Antibody Fv design against a fungal ubiquitin-like protein

The target is a ubiquitin-like domain-containing protein from Agaricomycetes incertae sedis: MLVQVVTSTGEEVYFKIKRGTKLKKLQGAYAAKVGKDVNTFRFLYDGNRINDDDTPASLDMENDDTIDVMVEQVGGNV

The starting Fv is: VH: QVQLKQSGPGLVQPGGSLSITCTVSGFPSTKAPDHWVRQSPGKGLEWLGVIFYEGDTVYNTPFTSRLSINKDNSKSQVFFKMNSLQSNDTAIYYCARGLSRNSHAFGYWGQGTLVTVSA VL: DIQMTQSPVILSVSPGERVSFSCRASQSVNIFLHWYQQRTNGSPRLLIKYAVFKLSGIPSRFSGSGSGTDFTLSINSVESEDIADYYCQQSYSFPLTFGAGTKLELK

In silico complex, binder last:
């Protein structure tokens, strides 16, 4: 299935992933593509942080769904 | 691209009923919730209720006794019915759709239906 | 119910100026805060979801910030097409609630 990762400024990166694959793998692939440590990012689906064991299936995601990504900010943003 | 099209404007007598059909096309998501929101000079934007893909509903408390939201997923239609209208129910009524299954950000809006309740 | 308070009621600015719209929640809504633009005779248009995430096709001059109770929508250089009413809406809990809006007008 196709999933897009979108930044707060609207930049998009598309990934093809199976519904049973952990989204942690997609997060690692995104970080590698943009050349940064995966831990510099926060990944959200429908406003909620994606957990380590989440899959497209466990979140009931549809083709062309969006994962929102932002940079973790210094200073304790919640 | 998702498009929401509402049935036309309405004139309702006091105590009467209002029915609006919202037809959804252009499916980036088939499981997003559908909302109804009205807009009036006195109350601004007011959320009325939601129907989830599976048919479950949540209504705003003041409307629970007179509001019914139903859907037909095979026709991509959502039906809004409100009973016992009074003059303060005069507003523009919108259908709106969330961005995905668990998103209540209103990504898509119908064109609005002006409903006038005569005094 | 969570009340959303927008200020000011009206923003009057010259083209090219920076403006900020304020939205305050009566209790924390985390990041479940969304911004809408509504032009005269138009339906609302979602600009920003989850406080900071711009929707596709929204001009780069728009940005959002905040979390919890205090939120800001900014336009860094106002254009004439930005004349509209702007609303915030929380989706943290039912019932979903909107602010009363801020009208942007040009001097």
């Amino acid at each position: 299935m196709l999933v897009q990762v979108v930044t707060s400024t609207g930049e998009e990166v598309y990934f093809k992933i199976k519904r049973g694959t952990k989204l942690k793998k997609l997060q690692g692939a995104y970080a590698a593509k943009v050349g940064k440590d995966v831990n510099t990012f926060r990944f959200l689906y429908d406003g909620n942080r994606i957990n380590d064991d989440d899959t497209p299936a466990s979140l009931d995601m549809e083709n062309d769904d969006t994962i929102d990504v932002m940079v973790e900010q210094v200073g304790g943003n919640v | 691209q998702v498009q929401l099209k509402q049935s036309g404007p309405g004139l309702v007598q006091p105590g009467g009923s209002l029915s609006i059909t919202c037809t959804v096309s252009g499916f980036p998501s088939t499981k997003a919730p559908d909302h109804w929101v009205r807009q009036s000079p006195g109350k601004g934007l007011e959320w009325l209720g939601v129907i989830f893909y599976e048919g479950d509903t949540v209504y705003n408390t003041p409307f629970t006794s007179r509001l019914s939201i139903n859907k037909d997923n095979s026709k991509s239609q959502v039906f809004f019915k409100m009973n016992s209208l009074q003059s303060n129910d005069t507003a523009i009524y919108y259908c709106a759709r969330g961005l995905s299954r668990n998103s209540h950000a209103f990504g898509y809006w119908g064109q609005g239906t002006l409903v006038t309740v005569s005094a | 119910d969570i009340q959303m308070t927008q200020s000011p009621v009206i923003l009057s600015v010259s083209p090219g100026e920076r403006v900020s719209f304020s939205c305050r929640a009566s209790q924390s809504v985390n990041i479940f805060l969304h911004w809408y633009q509504q032009r005269t005779n138009g339906s609302p248009r979602l600009l920003i979801k989850y406080a900071v995430f711009k929707l596709s096709g929204i001009p780069s001059r728009f940005s959002g910030s905040g979390s919890g109770t205090d939120f800001t929508l900014s336009i860094n250089s106002v254009e004439s097409e930005d004349i509209a009413d702007y609303y915030c809406q929380q989706s943290y809990s039912f019932p979903l609630t909107f602010g009363a809006g801020t009208k942007l007008e040009l001097k």

The site combines acidic loop residues (Asp46, Asp60, Glu62) with a strand surface where Leu44, Val69 and Met70 lie beside Asp68. Binder residues are marked HC (heavy chain) or LC (light chain), and unmarked residues are the target's. Numbering is sequential along each chain. All structures and outcomes here are model predictions, not experimental results.

Round 1 combines HC Ser29Gly in CDR-H1 with LC Tyr50His and LC Phe53Thr in CDR-L2. The serine hydrogen-bonds to Glu62, the tyrosine rests against Asp46 and Gly47, and the phenylalanine covers Thr7, Ser8, Leu44, Asp68, Val69 and Met70. With these substitutions in place, predicted engagement is far worse than for the starting design, which remains the current lead. No reliable pose emerges, possibly because too much aromatic surface is lost.

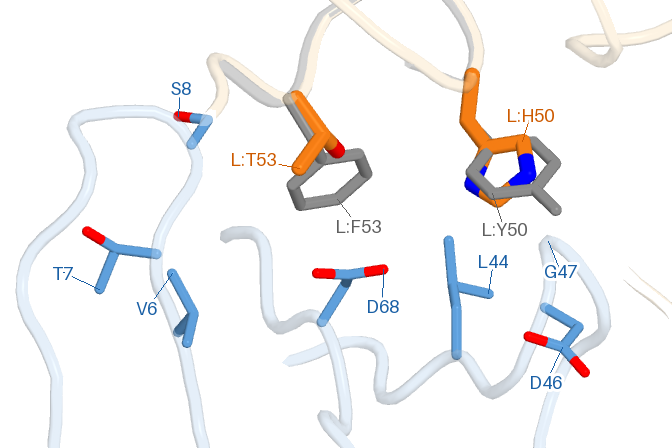
LC Phe53Thr and LC Tyr50His are overlaid on the earlier pose near Leu44, Asp46 and Asp68, with old side chains gray, new ones orange and target residues blue. Here and below, any dashes link polar atoms that lie close in one sampled model; the discussion ignores those that don't recur across predictions.

Round 2 tries HC Arg101Asn in CDR-H3, LC Phe32Asp in CDR-L1 and LC Tyr50Gln. The arginine forms a salt bridge with Asp60, and both rings lie against Gly47. Once these are introduced, the modelled interaction weakens sharply, and the Fv cannot be placed with confidence. Removing a positive charge and adding a negative one probably suits this acidic site poorly, though the lost rings may matter as much.

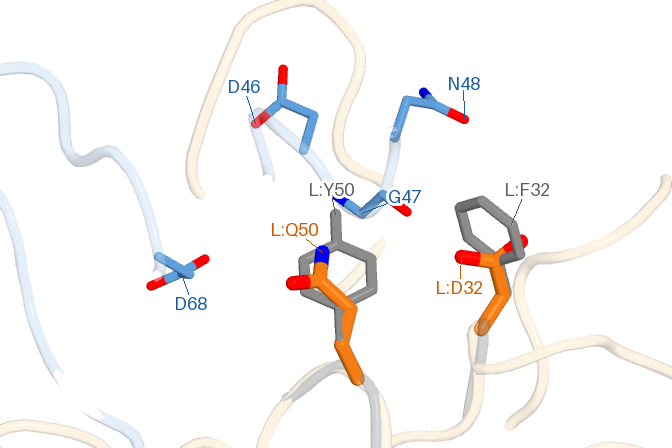
LC Tyr50Gln and LC Phe32Asp are overlaid on the earlier pose beside Asp46, Gly47 and Asn48.

Round 3 brings HC Ser100Asn, LC Tyr50Pro and LC Val52His. The serine hydrogen-bonds to Asp46, which the tyrosine also contacts, while the valine grazes Ser8 and Met70. Against the target, this variant is predicted to perform far worse than the current lead. There is no dependable pose to interpret, but proline removes the aromatic ring and may distort CDR-L2.

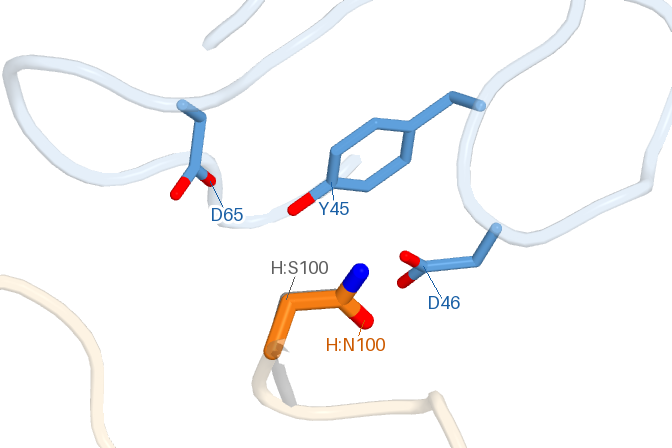
HC Ser100Asn is superimposed on the earlier pose near Tyr45, Asp46 and Asp65.

Round 4 makes HC Ser29His, HC Phe52Trp in CDR-H2 and LC Tyr92Asn in CDR-L3. Of the old residues, only the serine has a steady target contact, its bond to Glu62. The variant shows improved predicted binding and becomes the current lead. The histidine only brushes Glu62 and the other two still make no steady contact, so the contacts do not explain the gain.

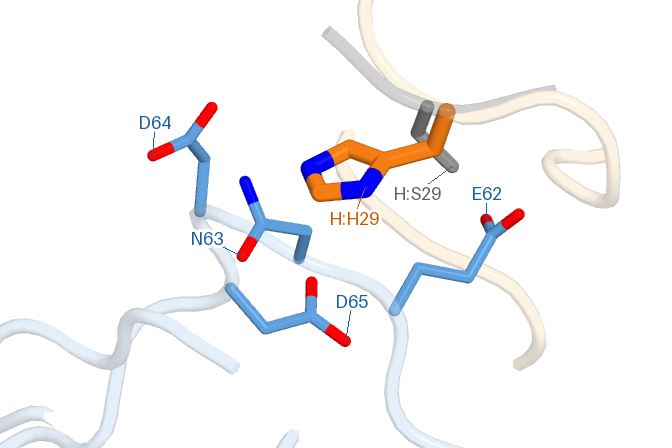
HC Ser29His is shown with Glu62, Asn63, Asp64 and Asp65.

Round 5 tests HC His29Ser, HC Asn102His and LC Phe32Lys. Beforehand, the histidine skims Glu62, the asparagine makes a backbone hydrogen bond to Asp46, and the phenylalanine sits against Gly47. The set seems to leave predicted affinity about intact, and the lead stays. HC His102 now leans on Tyr45 and Asp60, LC Lys32 hydrogen-bonds to Asn48, and HC Ser29 grazes Glu62 and Asn63. These contacts may offset the loss of the Asp46 bond and of LC Val52's packing against Ser8.

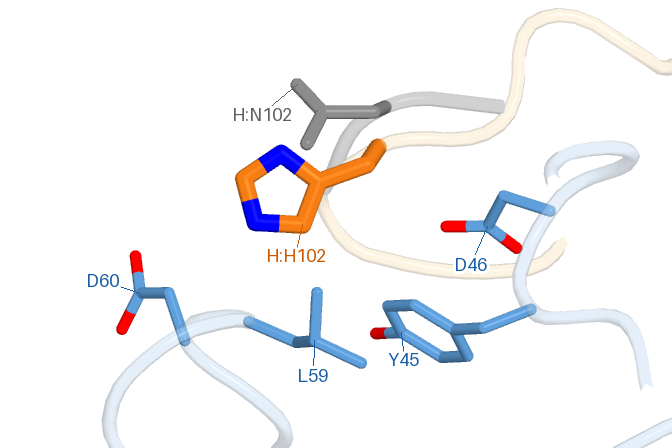
HC Asn102His appears with Tyr45, Asp46, Leu59 and Asp60.

Round 6 pairs HC Ser100Ile with HC Asn102Arg, replacing two CDR-H3 residues that hydrogen-bond to Asp46. The pair weakens predicted binding. The isoleucine settles against Tyr45 and Asp46, while the arginine hardly reaches Asp46. LC Tyr50 gains a bond to Asp46, but HC Lys31 loses its backbone bond to Glu62. Extra positive charge apparently cannot make up for the disturbed hydrogen bonding.

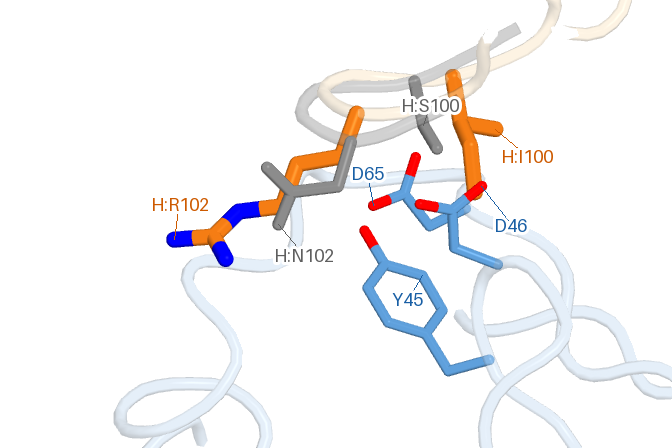
HC Ser100Ile and HC Asn102Arg are drawn near Tyr45, Asp46 and Asp65.

Round 7 applies HC Arg101His and LC Phe53Lys, changing a salt-bridge partner of Asp60 and the ring over the strands. With both in place, the target is predicted to be engaged far worse than by the current lead, and no trustworthy pose results. Mostly neutral histidine is probably a poor partner for aspartate, and lysine may put a charge against Leu44 and Met70.

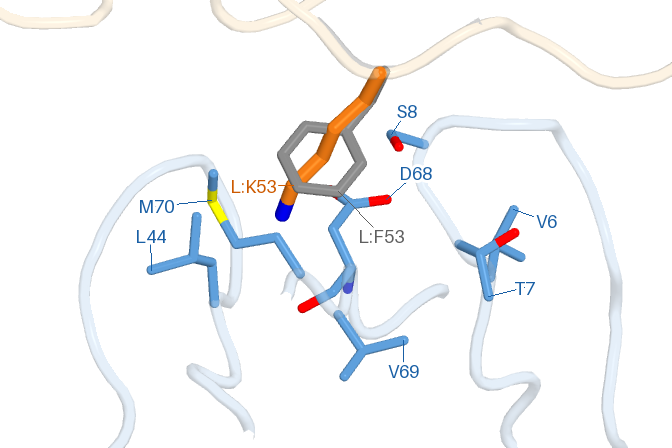
LC Phe53Lys is overlaid on the earlier pose among Leu44, Asp68, Val69 and Met70.

Round 8 introduces HC Ser100Asp and LC Val52Glu, where the serine bonds to Asp46 and the valine rests on Ser8. Once they are in, the computed interaction weakens greatly. The pose is uncertain, but repulsion between the new carboxylates and the acidic site is a plausible cause.

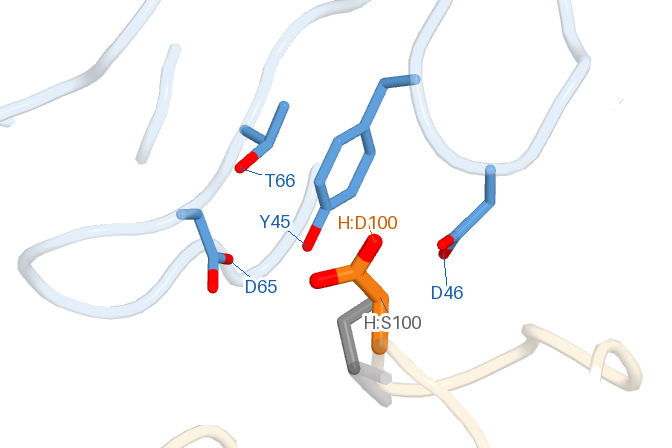
HC Ser100Asp is shown near Tyr45, Asp46, Asp65 and Thr66.

Round 9 joins HC His29Ser with HC Lys31Asn. The histidine lightly touches Glu62, while the lysine forms a salt bridge with Asp60 and holds Glu62 through packing and a backbone bond. The variant is predicted to perform worse than the current lead. The serine regains its bond to Glu62, but the asparagine keeps only the packing. Since the same reversion appears in round 5 without net loss, removing the lysine is the likelier cause.

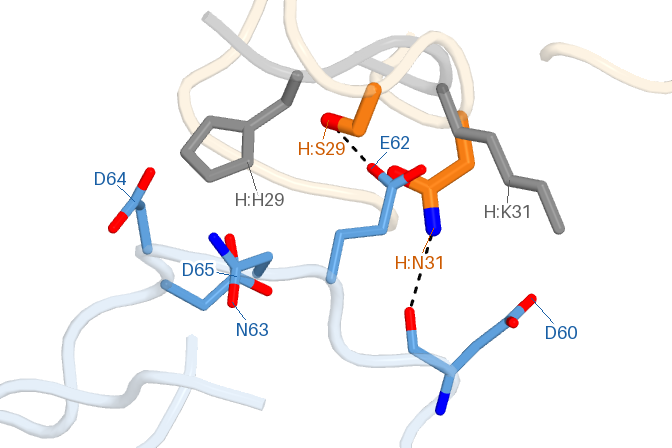
HC Lys31Asn and HC His29Ser appear beside Asp60, Glu62 and Asp65.

Round 10 makes HC Ser100Tyr and LC Lys54Ser. The old serine bonds to Asp46, and the lysine just reaches Ser8 and Thr9. The variant shows reduced predicted binding. The tyrosine lies against Asp46 and Thr66, LC Ser54 grazes Ser8, and LC Tyr50 gains a bond to Asp46. However, HC Asn102 loses its backbone bond to Asp46 and LC Val52 its packing on Ser8, suggesting that the added bulk shifts the interface.

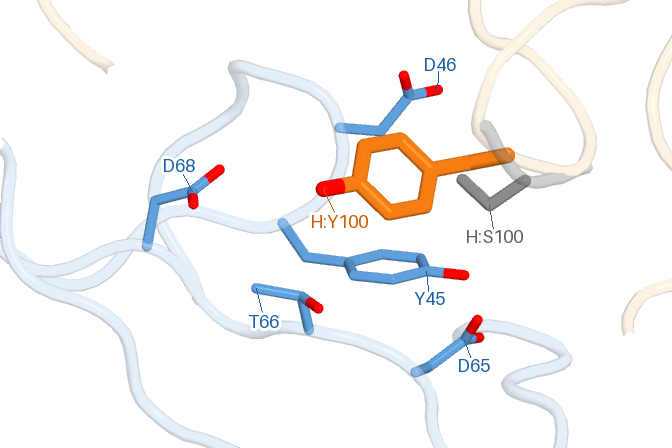
HC Ser100Tyr is drawn with Tyr45, Asp46 and Thr66.

Round 11 replaces both CDR-H3 hydrogen-bond partners of Asp46 through HC Ser100Gly and HC Asn102Trp. The pair strengthens predicted binding and is carried into the current lead. The glycine scarcely touches Asp46, but the tryptophan keeps the backbone bond, packs against Asp46 and hydrogen-bonds to the backbone of Leu59. HC Arg101 adds a backbone bond to Asp46, and HC Ser103 now rests against it. Glycine may let the loop settle closer, consistent with the setbacks involving larger residues there, although neither substitution is tested alone.

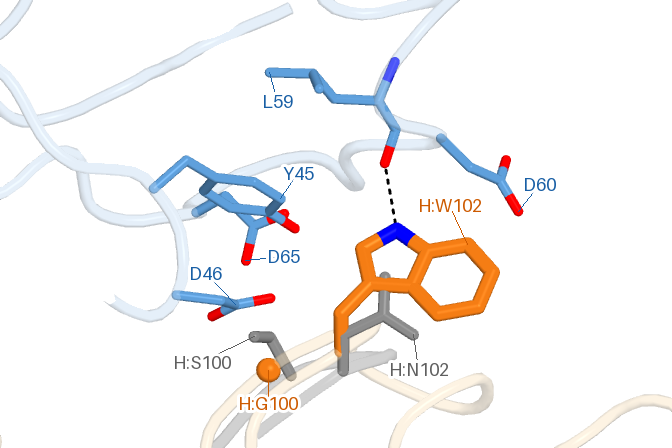
HC Asn102Trp and HC Ser100Gly are shown with Asp46, Leu59 and Asp60.

Round 12 tries HC Pro28Arg, LC Phe32Ala and LC Tyr50Ser. The proline skims Glu62, both rings cover Gly47, and the tyrosine also contacts Asp46 and bonds to its backbone. The set seems to diminish predicted affinity severely. The arginine bonds to the backbone of Asp64, but the alanine has no steady contact and the serine only brushes Gly47. Glycine leaves the target backbone exposed, and broad rings probably cover it better than small side chains.

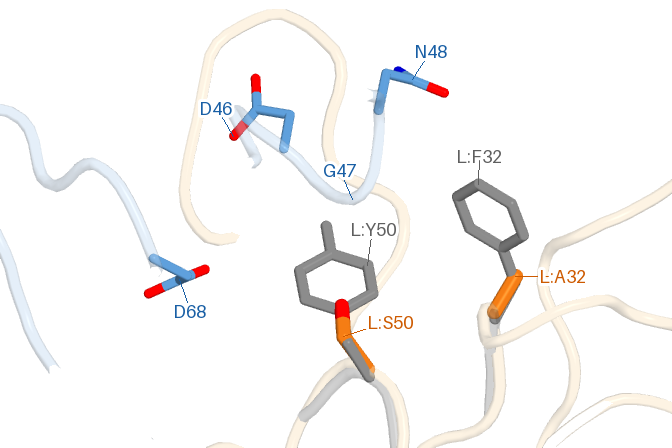
LC Tyr50Ser and LC Phe32Ala appear near Asp46, Gly47 and Asn48.

Round 13 combines LC Ile31Tyr with LC Phe53Met. The isoleucine grazes Leu44 and Gly47, and the phenylalanine spans the strand surface. With these in place, modelled engagement is worse than for the current lead. The new tyrosine reaches Arg42 and LC Tyr50 gains a bond to the Gly47 backbone. The methionine keeps Thr7, Ser8, Asp68 and Met70 but loses Leu44 and Val69, so a flexible chain may fill this patch less well than a ring.

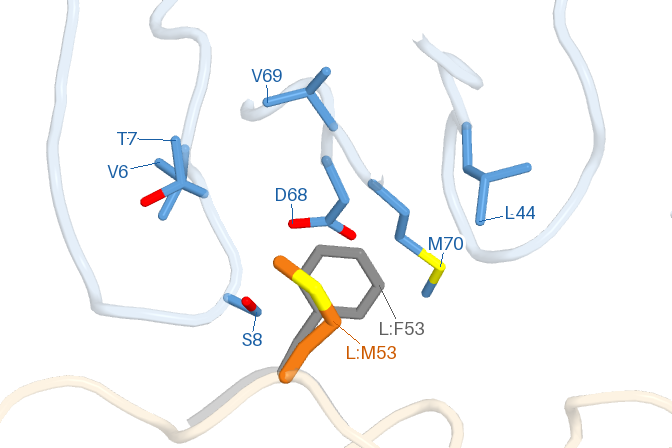
LC Phe53Met is drawn among Ser8, Leu44, Val69 and Met70.

Round 14 tests HC Pro28Met and HC Ser103Phe. The proline makes slight contact with Glu62, and the serine sits against Asp46. Once these are introduced, the predicted interaction weakens sharply, leaving no reliable pose. The phenylalanine may crowd CDR-H3 at Asp46, though the methionine could also contribute.

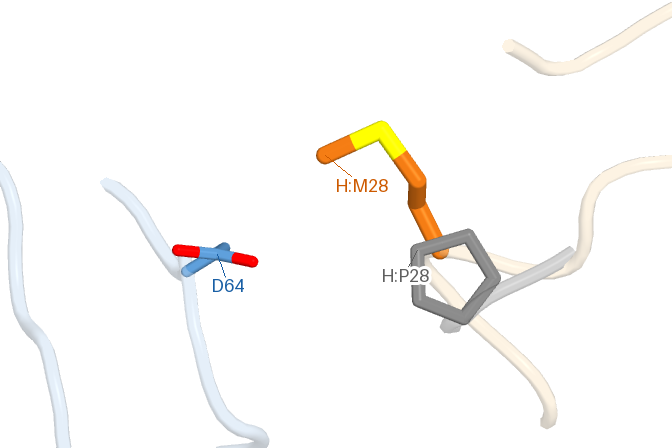
HC Pro28Met is shown with Asp64.

Round 15 pairs HC Pro28Ile with LC Val52Ile. The proline brushes Glu62, and the valine rests on Ser8. Against the target, the variant is predicted to perform better than the current lead, and replaces it. HC Ile28 only grazes Asn63, whereas LC Ile52 packs against Met70 as well as Ser8. That added hydrophobic contact is a plausible reason, but the two substitutions are not separated.

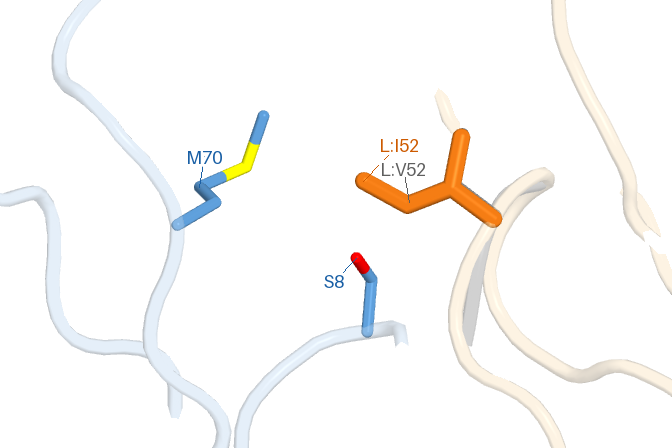
LC Val52Ile appears with Ser8 and Met70.

The best design overall is the round 15 variant: VH: QVQLKQSGPGLVQPGGSLSITCTVSGFIHTKAPDHWVRQSPGKGLEWLGVIWYEGDTVYNTPFTSRLSINKDNSKSQVFFKMNSLQSNDTAIYYCARGLGRWSHAFGYWGQGTLVTVSA VL: DIQMTQSPVILSVSPGERVSFSCRASQSVNIFLHWYQQRTNGSPRLLIKYAIFKLSGIPSRFSGSGSGTDFTLSINSVESEDIADYYCQQSNSFPLTFGAGTKLELK

It carries HC Pro28Ile, HC Ser29His, HC Phe52Trp, HC Ser100Gly, HC Asn102Trp, LC Val52Ile and LC Tyr92Asn. Its predicted binding is far better than that of the starting design, and its interface is modelled with moderate confidence.

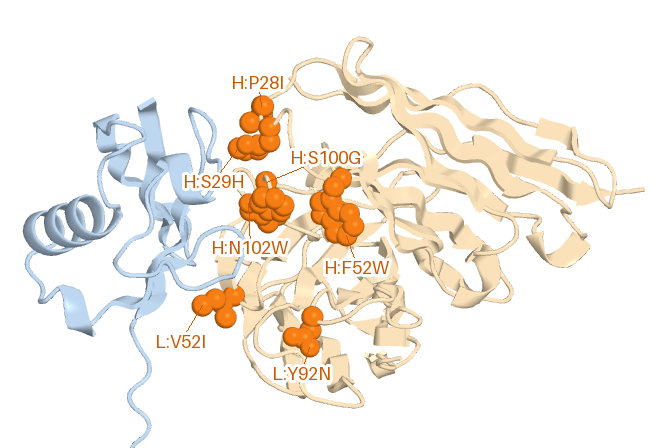
The whole final complex shows the target in pale blue and the binder in pale orange, with side chains that differ from the start as orange spheres.

Along the acidic loops, the predictions favor positive side chains at HC Lys31 and HC Arg101 to pair with Asp60, with HC Thr30 hydrogen-bonding to Glu62 and HC His29 to Asp65. Around Asp46, they favor small residues at HC 100 and HC 103 together with tryptophan at HC 102, an arrangement in which the loop backbone bonds to the aspartate.

On the light chain, they favor aromatic rings at LC Phe32 and LC Tyr50 over Gly47 and at LC Phe53 over the strands, although lysine at LC 32 is tolerated in one combination. Aliphatic LC Ile52 reaches Met70, framework LC Lys49 pairs with Asp68, and LC Lys54 bonds backbone to backbone with Ser8. Every round changes several residues, so these preferences are inferences. The predictions argue against adding acidic residues at the interface, giving up the Asp60 salt bridges, enlarging HC 100 or HC 103, and replacing the rings at LC 50 and LC 53.